A binder for this site has to cover greasy side chains while also satisfying the charged ones around them. The target is a ParB/RepB/Spo0J family partition protein from Tepidanaerobacter acetatoxydans, and the binder is a nanobody. The structures and binding effects here are computed estimates that experiments would have to confirm.

Target sequence: MLGISRSNLSVVNIPLEEIQPNIYQPRKDFNDESLNELTNSIKSYGVLQPIVVRRNGRGGYEIIAGERRWRACQKAGLKEIPAIIKDAKDADTAILALMENIQREDL

Starting nanobody, numbered sequentially along the chain: QVQLQESGGGLVQAGGSLRLSCVASGRIDDDNFMVWFRQAPGKERKFVAAIIGDVTSSAESVKGRFTISRDNAKNTVHLQMNSLKPEDTAVYYCHSLDLDTGEKYWGKGTQVTVSS

Here is the predicted structure of the unmutated complex.
Amino acid sequence: MLGISRSNLSVVNIPLEEIQPNIYQPRKDFNDESLNELTNSIKSYGVLQPIVVRRNGRGGYEIIAGERRWRACQKAGLKEIPAIIKDAKDADTAILALMENIQREDL
Amino acid sequence: QVQLQESGGGLVQAGGSLRLSCVASGRIDDDNFMVWFRQAPGKERKFVAAIIGDVTSSAESVKGRFTISRDNAKNTVHLQMNSLKPEDTAVYYCHSLDLDTGEKYWGKGTQVTVSS
Repeated sequence: MLGISRSNLSVVNIPLEEIQPNIYQPRKDFNDESLNELTNSIKSYGVLQPIVVRRNGRGGYEIIAGERRWRACQKAGLKEIPAIIKDAKDADTAILALMENIQREDL
Repeated sequence: QVQLQESGGGLVQAGGSLRLSCVASGRIDDDNFMVWFRQAPGKERKFVAAIIGDVTSSAESVKGRFTISRDNAKNTVHLQMNSLKPEDTAVYYCHSLDLDTGEKYWGKGTQVTVSS
């Protein structure tokens, strides 16, 4: 490891096309103005916080949190997005990875 | 600008229960990582429980006794605290991380005191 903390080992880049939205989310009306603002932020600064996904059992991923970031990355023309993969046996690790991002002030 | 307000704290005897609430002034949903922390006098603030989407986790010291939940329609996160012990005495803080913006917000805290 290149001196990266263990929390960084939990974040991986996943191709956008391997990710599908959470089918149990009732809202599909992503506001174009706020989505455009997020898209511009992503173009300028990248994705600051990883999305959270789970494996869907068919070789892809389902979004647990971060559908707006995923759609904004698509509009920004990115091919991948940083993600935390929640494993059925590893729920505590996903939370800990996000906690470390909270407690890490910045670079 | 999201403001968080905790409530539901108080004095309770050991073995009792309390339900804390954290109400947000703005929208909180699956894109908000919500966390309860607690801080005993003279000690560092410590993780208690967190929720993101439908995924939850809690500190080992409270596992099985405390349950975090979220009501997005009411912009509220709850901490159900059962089987309380004197060691649970602390100020409990709600924290929100907006995963879209990276913005962090803290509540002012609510005191929980567990008498032996």

The target offers a hydrophobic helical face made of Ile95, Leu98, Met99 and Ile102, along with Ile64 on a strand and the charged Arg54, Arg68, Arg69 and Asp92. Each round makes replacements in the parent, the best design so far, and is judged against it.

## Round 1: position 53

Changing the binder's Gly53 to Met is predicted to reduce affinity sharply. This CDR2 glycine only grazes the target's Ile64, and with methionine no reliable binding arrangement emerges. There may be too little room for a long side chain.

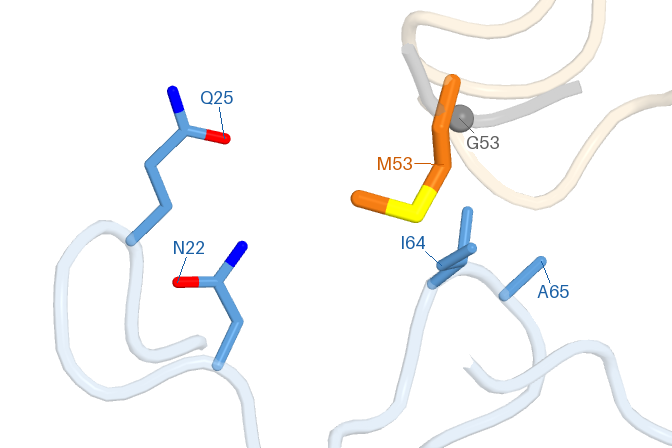
Gly53 to Met near the target's Ile64 and Ala65, with the old side chain gray, the new one orange and target residues blue. Dashes in these pictures mark polar contacts in a single prediction; only those that persist from model to model count as bonds in the text.

## Round 2: positions 95 and 99

With His95 to Asp and Leu99 to Gln, both in CDR3, the modeled complex seems more loosely bound. In the parent, histidine rests against the target's Ile102, and leucine against its Gln49 and Arg69. The variant's placement is uncertain, but either replacement could make those surfaces too polar.

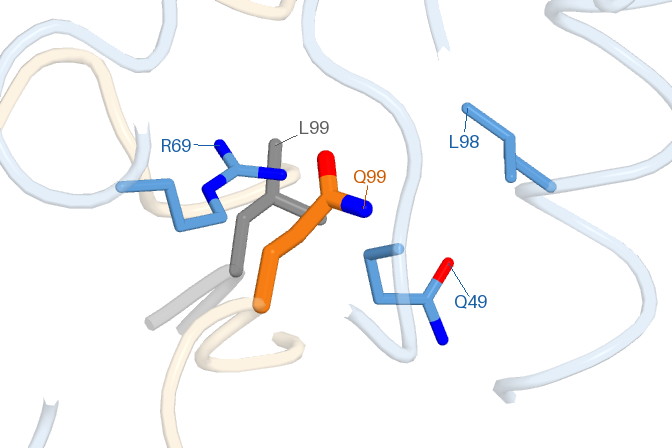
Leu99 to Gln beside the target's Gln49, Arg69 and Leu98.

## Round 3: positions 53 and 104

For Gly53 to Ala and Lys104 to Gln, predicted binding improves. Alanine's methyl group settles against the target's Ile64, plausibly filling a small gap. In CDR3, glutamine gives up lysine's hydrogen bond to the backbone of the target's Ile102 and only brushes the surface. Their separate effects are unknown, and both enter the parent.

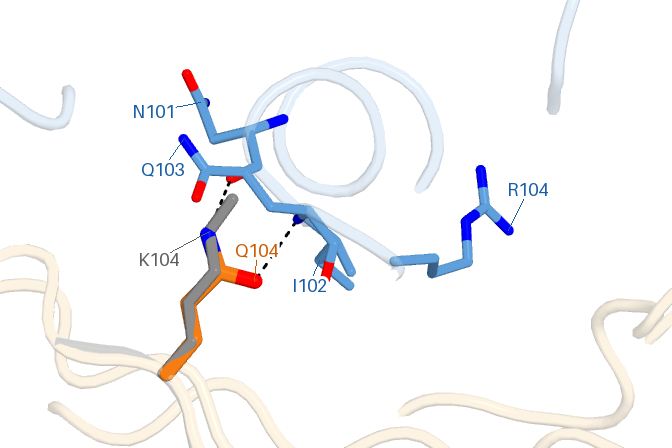
Lys104 to Gln near the target's Asn101, Ile102 and Gln103.

## Round 4: positions 33 and 53

Modeling suggests that Phe33 to Pro and Ala53 to Pro cost the binder much of its affinity. The CDR1 phenylalanine spans the target's Ile95, Leu98, Met99 and Ile102, while alanine meets its Ile64. The variant has no dependable docked structure. Losing the aromatic ring or constraining either backbone could be responsible.

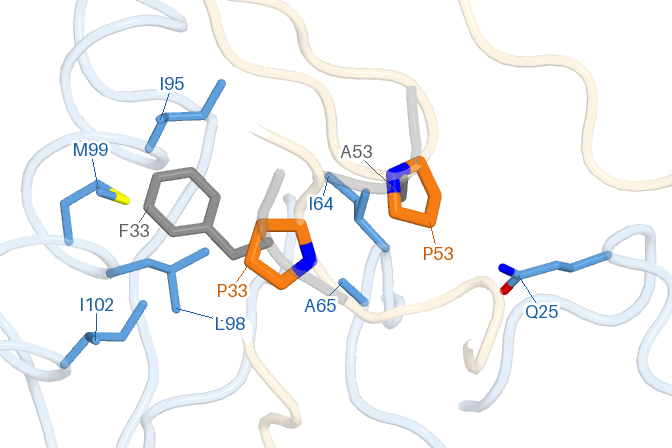
Phe33 to Pro and Ala53 to Pro, with the target's Ile64, Ile95, Leu98, Met99 and Ile102.

## Round 5: positions 31 and 57

Following Asp31 to Trp and Ser57 to Asp, the binder is expected to bind far less tightly. Its Asp31, in CDR1, pairs with the target's Arg69 and hydrogen-bonds to the Gly66 backbone. Its Ser57, in CDR2, hydrogen-bonds to the target's Asp92. The new geometry is unresolved, but tryptophan cannot form a salt bridge, and neighboring aspartates would probably repel.

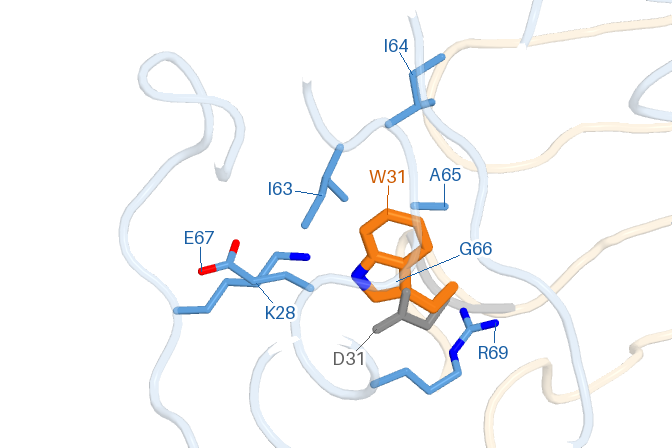
Asp31 to Trp near the target's Gly66 and Arg69, with the variant laid onto the parent's pose.

## Round 6: positions 55 and 99

Incorporating Val55 to Trp and Leu99 to Asn is predicted to lower affinity greatly. The CDR2 valine nestles among the target's Ile64, Lys86, Ala91 and Ile95, and the leucine touches its Gln49, Arg69 and Leu98. No convincing complex results. Tryptophan may be too bulky, or asparagine too polar.

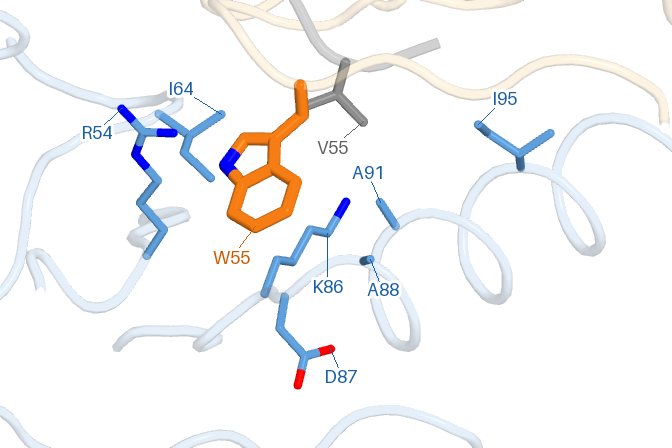
Val55 to Trp among the target's Ile64, Lys86, Ala91 and Ile95.

## Round 7: positions 54 and 55

With Asp54 to Glu and Val55 to Leu, the computed complex seems more tightly bound. Glutamate preserves the salt bridge to the target's Arg54. Leucine keeps the target's Ile64, Lys86 and Ala91, though both it and the binder's Ala50 lose contact with Ile95. The contacts do not explain the gain, but slightly longer side chains may fit better. Both are carried forward.

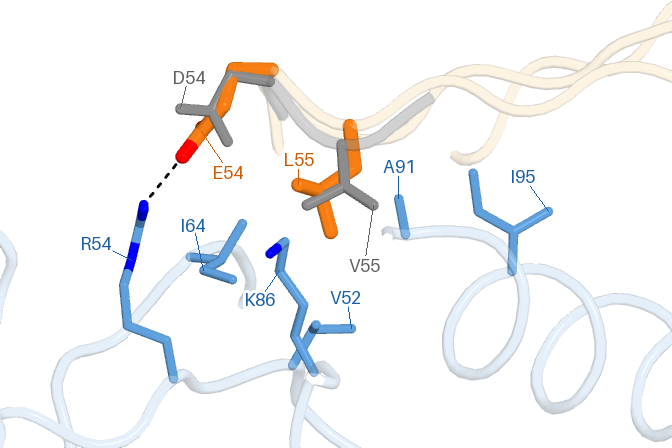
Asp54 to Glu and Val55 to Leu, with the target's Arg54, Ile64, Lys86 and Ala91.

## Round 8: positions 27 and 31

For the binder's Arg27 to Ile and Asp31 to Gln, predicted binding deteriorates markedly. Isoleucine makes no lasting contact, removing both a like-charge encounter with the target's own Arg27 and a salt bridge to its Asp29. Glutamine still hydrogen-bonds to the target's Gly66 and Arg69, but lacks aspartate's salt bridges to its Arg27 and Arg69. Lost charge pairing is a likely cause.

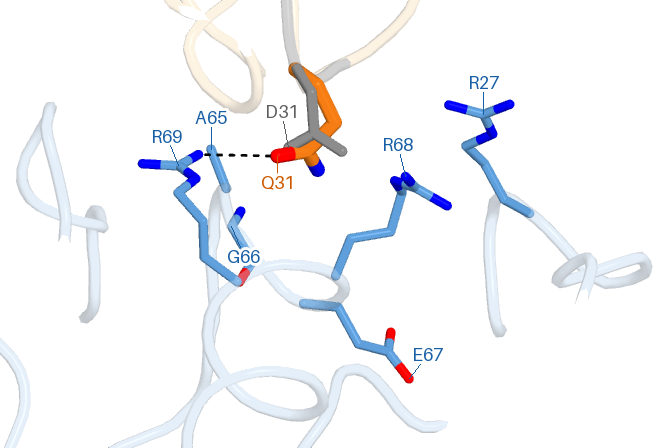
Asp31 to Gln beside the target's Arg27, Gly66 and Arg69.

## Round 9: positions 52 and 54

The model indicates that, after Ile52 to Leu and Glu54 to Trp in CDR2, the binder loses affinity. Leucine retains the target's Ala65 but misses its Leu98. Tryptophan trades the salt bridge with the target's Arg54 for contact with Ile64. The added hydrophobic surface apparently fails to offset the losses.

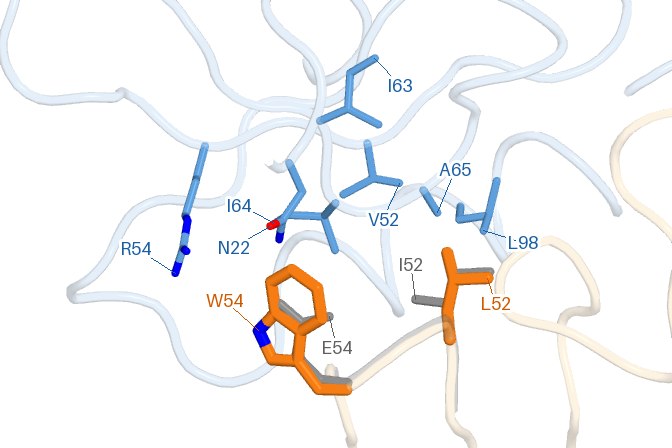
Ile52 to Leu and Glu54 to Trp, with the target's Arg54, Ile64, Ala65 and Leu98.

## Round 10: positions 99 and 104

Following Leu99 to Ala and Gln104 to Lys, the binder is expected to hold the target less tightly. Lysine replaces a hydrogen bond to the target's Glu105 with one to the Ile102 backbone, and pairs with Asp106. Alanine still touches the target's Gln49, but both it and the binder's Asp31 lose their hold on Arg69, which may outweigh the new salt bridge.

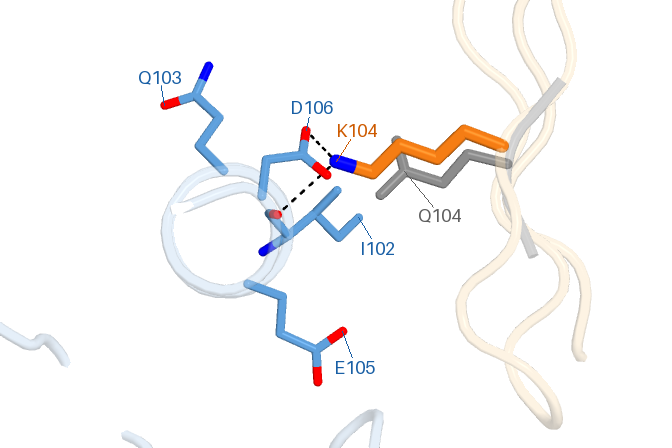
Gln104 to Lys near the target's Ile102, Glu105 and Asp106.

## Round 11: positions 53 and 55

Incorporating Ala53 to Gly and Leu55 to Val is predicted to reduce affinity substantially. These reversions restore contact with the target's Ile95, but glycine scarcely reaches its Ile64 and valine leaves its Ala91. Since the binder's Glu54 and Gln104 remain, this suggests that Ala53, Leu55 or both contribute to the earlier gains.

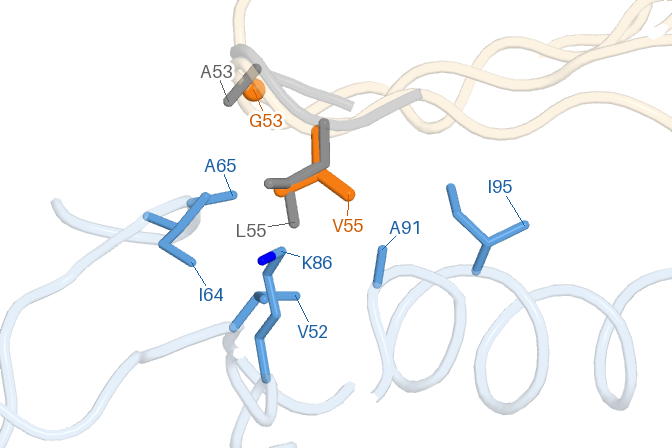
Ala53 to Gly and Leu55 to Val, with the target's Ile64, Lys86, Ala91 and Ile95.

## Round 12: position 97

With Leu97 to Val in CDR3, the modeled complex seems more tightly bound. Either side chain lies against the target's Ile102. Now, however, the binder's Leu99 also reaches Ile102 and its Ile52 reaches the target's Ile95, while its Val35 leaves the target's Met99. The shorter residue may let the loops settle closer, and it joins the parent.

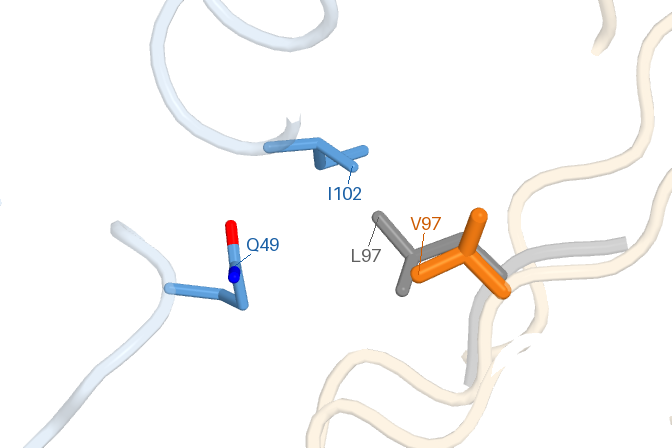
Leu97 to Val beside the target's Gln49 and Ile102.

## Round 13: positions 31 and 99

For Asp31 to Gln and Leu99 to Gln, computed binding deteriorates. Gln31 keeps the hydrogen bond to the target's Gly66 backbone but forfeits the Arg69 salt bridge. Gln99 merely skims the target's Gln49, Leu98 and Ile102, where leucine sits snugly. Either charge or hydrophobic contact could be the costlier loss.

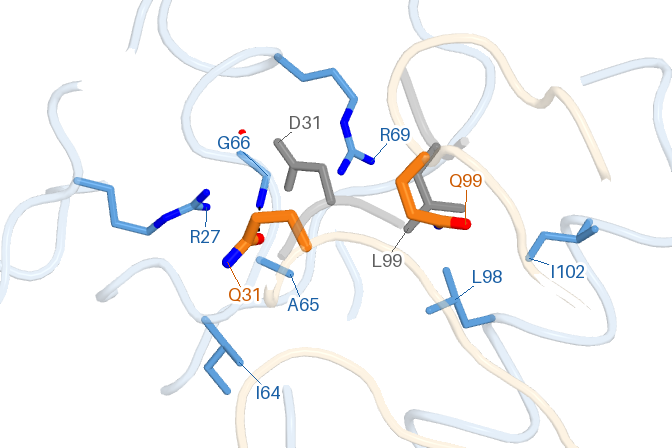
Asp31 to Gln and Leu99 to Gln, with the target's Gly66, Arg69, Leu98 and Ile102.

## Round 14: positions 31 and 99

Modeling suggests that Asp31 to Thr and Leu99 to Thr weaken binding. Thr31 holds neither the target's Gly66 nor its Arg69. Thr99 hydrogen-bonds to that arginine but abandons the target's Leu98 and Ile102. Hydrogen bonding seems a poor substitute for what is lost.

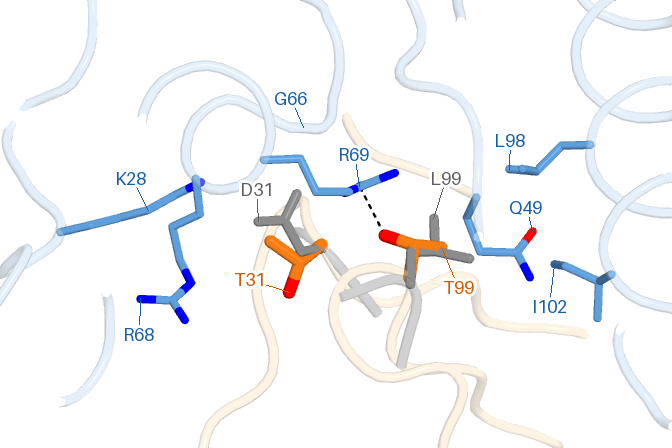
Asp31 to Thr and Leu99 to Thr, with the target's Gln49, Gly66, Arg69, Leu98 and Ile102.

## Round 15: position 56

Following Thr56 to Ile in CDR2, the binder is expected to bind about as tightly as the parent. Both residues only graze the target's Ala91, Asp92 and Ile95, so the extra hydrophobic surface probably goes unused. The parent keeps threonine.

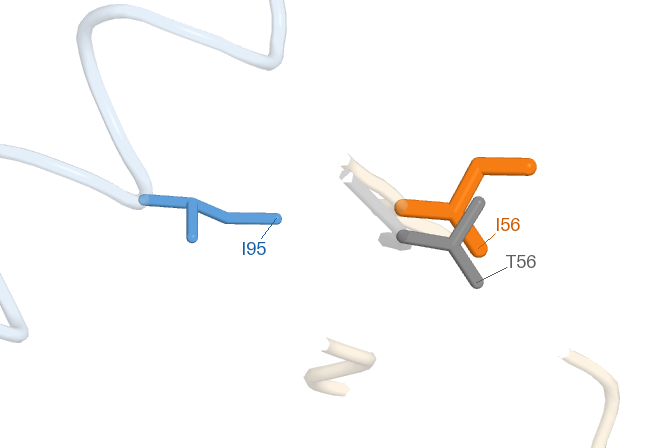
Thr56 to Ile near the target's Ile95.

## Round 16: positions 52 and 97

Incorporating Ile52 to Val and Val97 to Leu is predicted to reduce affinity. Valine seems too short to match isoleucine's contact with the target's Ala65, Ile95 and Leu98. Leu97 still meets the target's Ile102, but the binder's Leu99 no longer does, consistent with round 12.

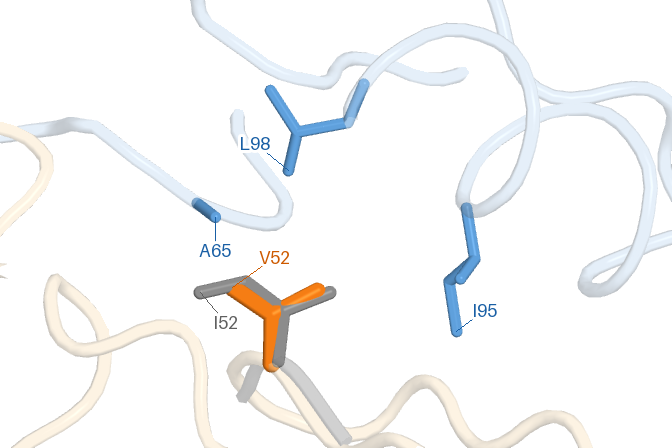
Ile52 to Val beside the target's Ala65, Ile95 and Leu98.

## Round 17: positions 99 and 100

With Leu99 to His and Asp100 to Gln in CDR3, the modeled complex seems far more loosely bound. Histidine leaves the target's Leu98 and Ile102 for its Leu38 and Arg69. Glutamine exchanges salt bridges with the target's Arg68 and Arg69 for hydrogen bonds to Ser41 and the Gly46 backbone. These new contacts evidently do not compensate.

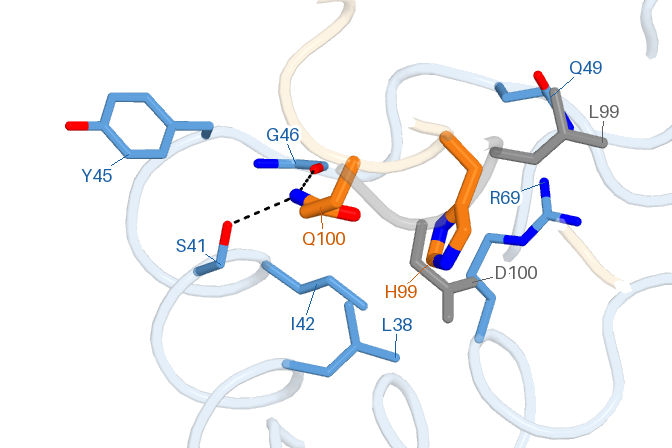
Leu99 to His and Asp100 to Gln, with the target's Leu38, Ser41, Gly46, Gln49 and Arg69.

The best design overall comes from round 12 and carries Gly53 to Ala, Asp54 to Glu, Val55 to Leu, Leu97 to Val and Lys104 to Gln. It is predicted to bind far better than the start, with a confidently modeled interface.

Final nanobody: QVQLQESGGGLVQAGGSLRLSCVASGRIDDDNFMVWFRQAPGKERKFVAAIIAELTSSAESVKGRFTISRDNAKNTVHLQMNSLKPEDTAVYYCHSVDLDTGEQYWGKGTQVTVSS

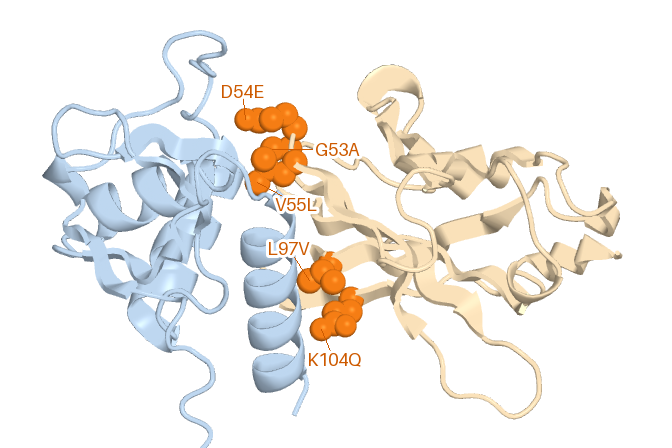
The final complex, with the target pale blue, the binder pale orange and side chains that differ from the start as orange spheres.

The predictions favor a closely fitted hydrophobic center. The binder's Phe33, Ile52, Val97 and Leu99 cover the target's helical face, and its framework Phe37 and Phe47 meet the target's Met99. Beside the target's Ile64, they favor a small alanine at binder position 53 and a medium-sized leucine at 55.

Around that center, they favor matched polar partners: the binder's Asp31 and Asp100 for the target's Arg68–Arg69 patch, Glu54 for its Arg54, and Ser57 and framework Lys63 for its Asp92. They argue against neutralizing those acids, shrinking or polarizing the binder's Leu99, and putting bulky residues at 53 or 55. Most of these preferences come from paired replacements, so they are less certain than the one for valine at 97, which is tested alone.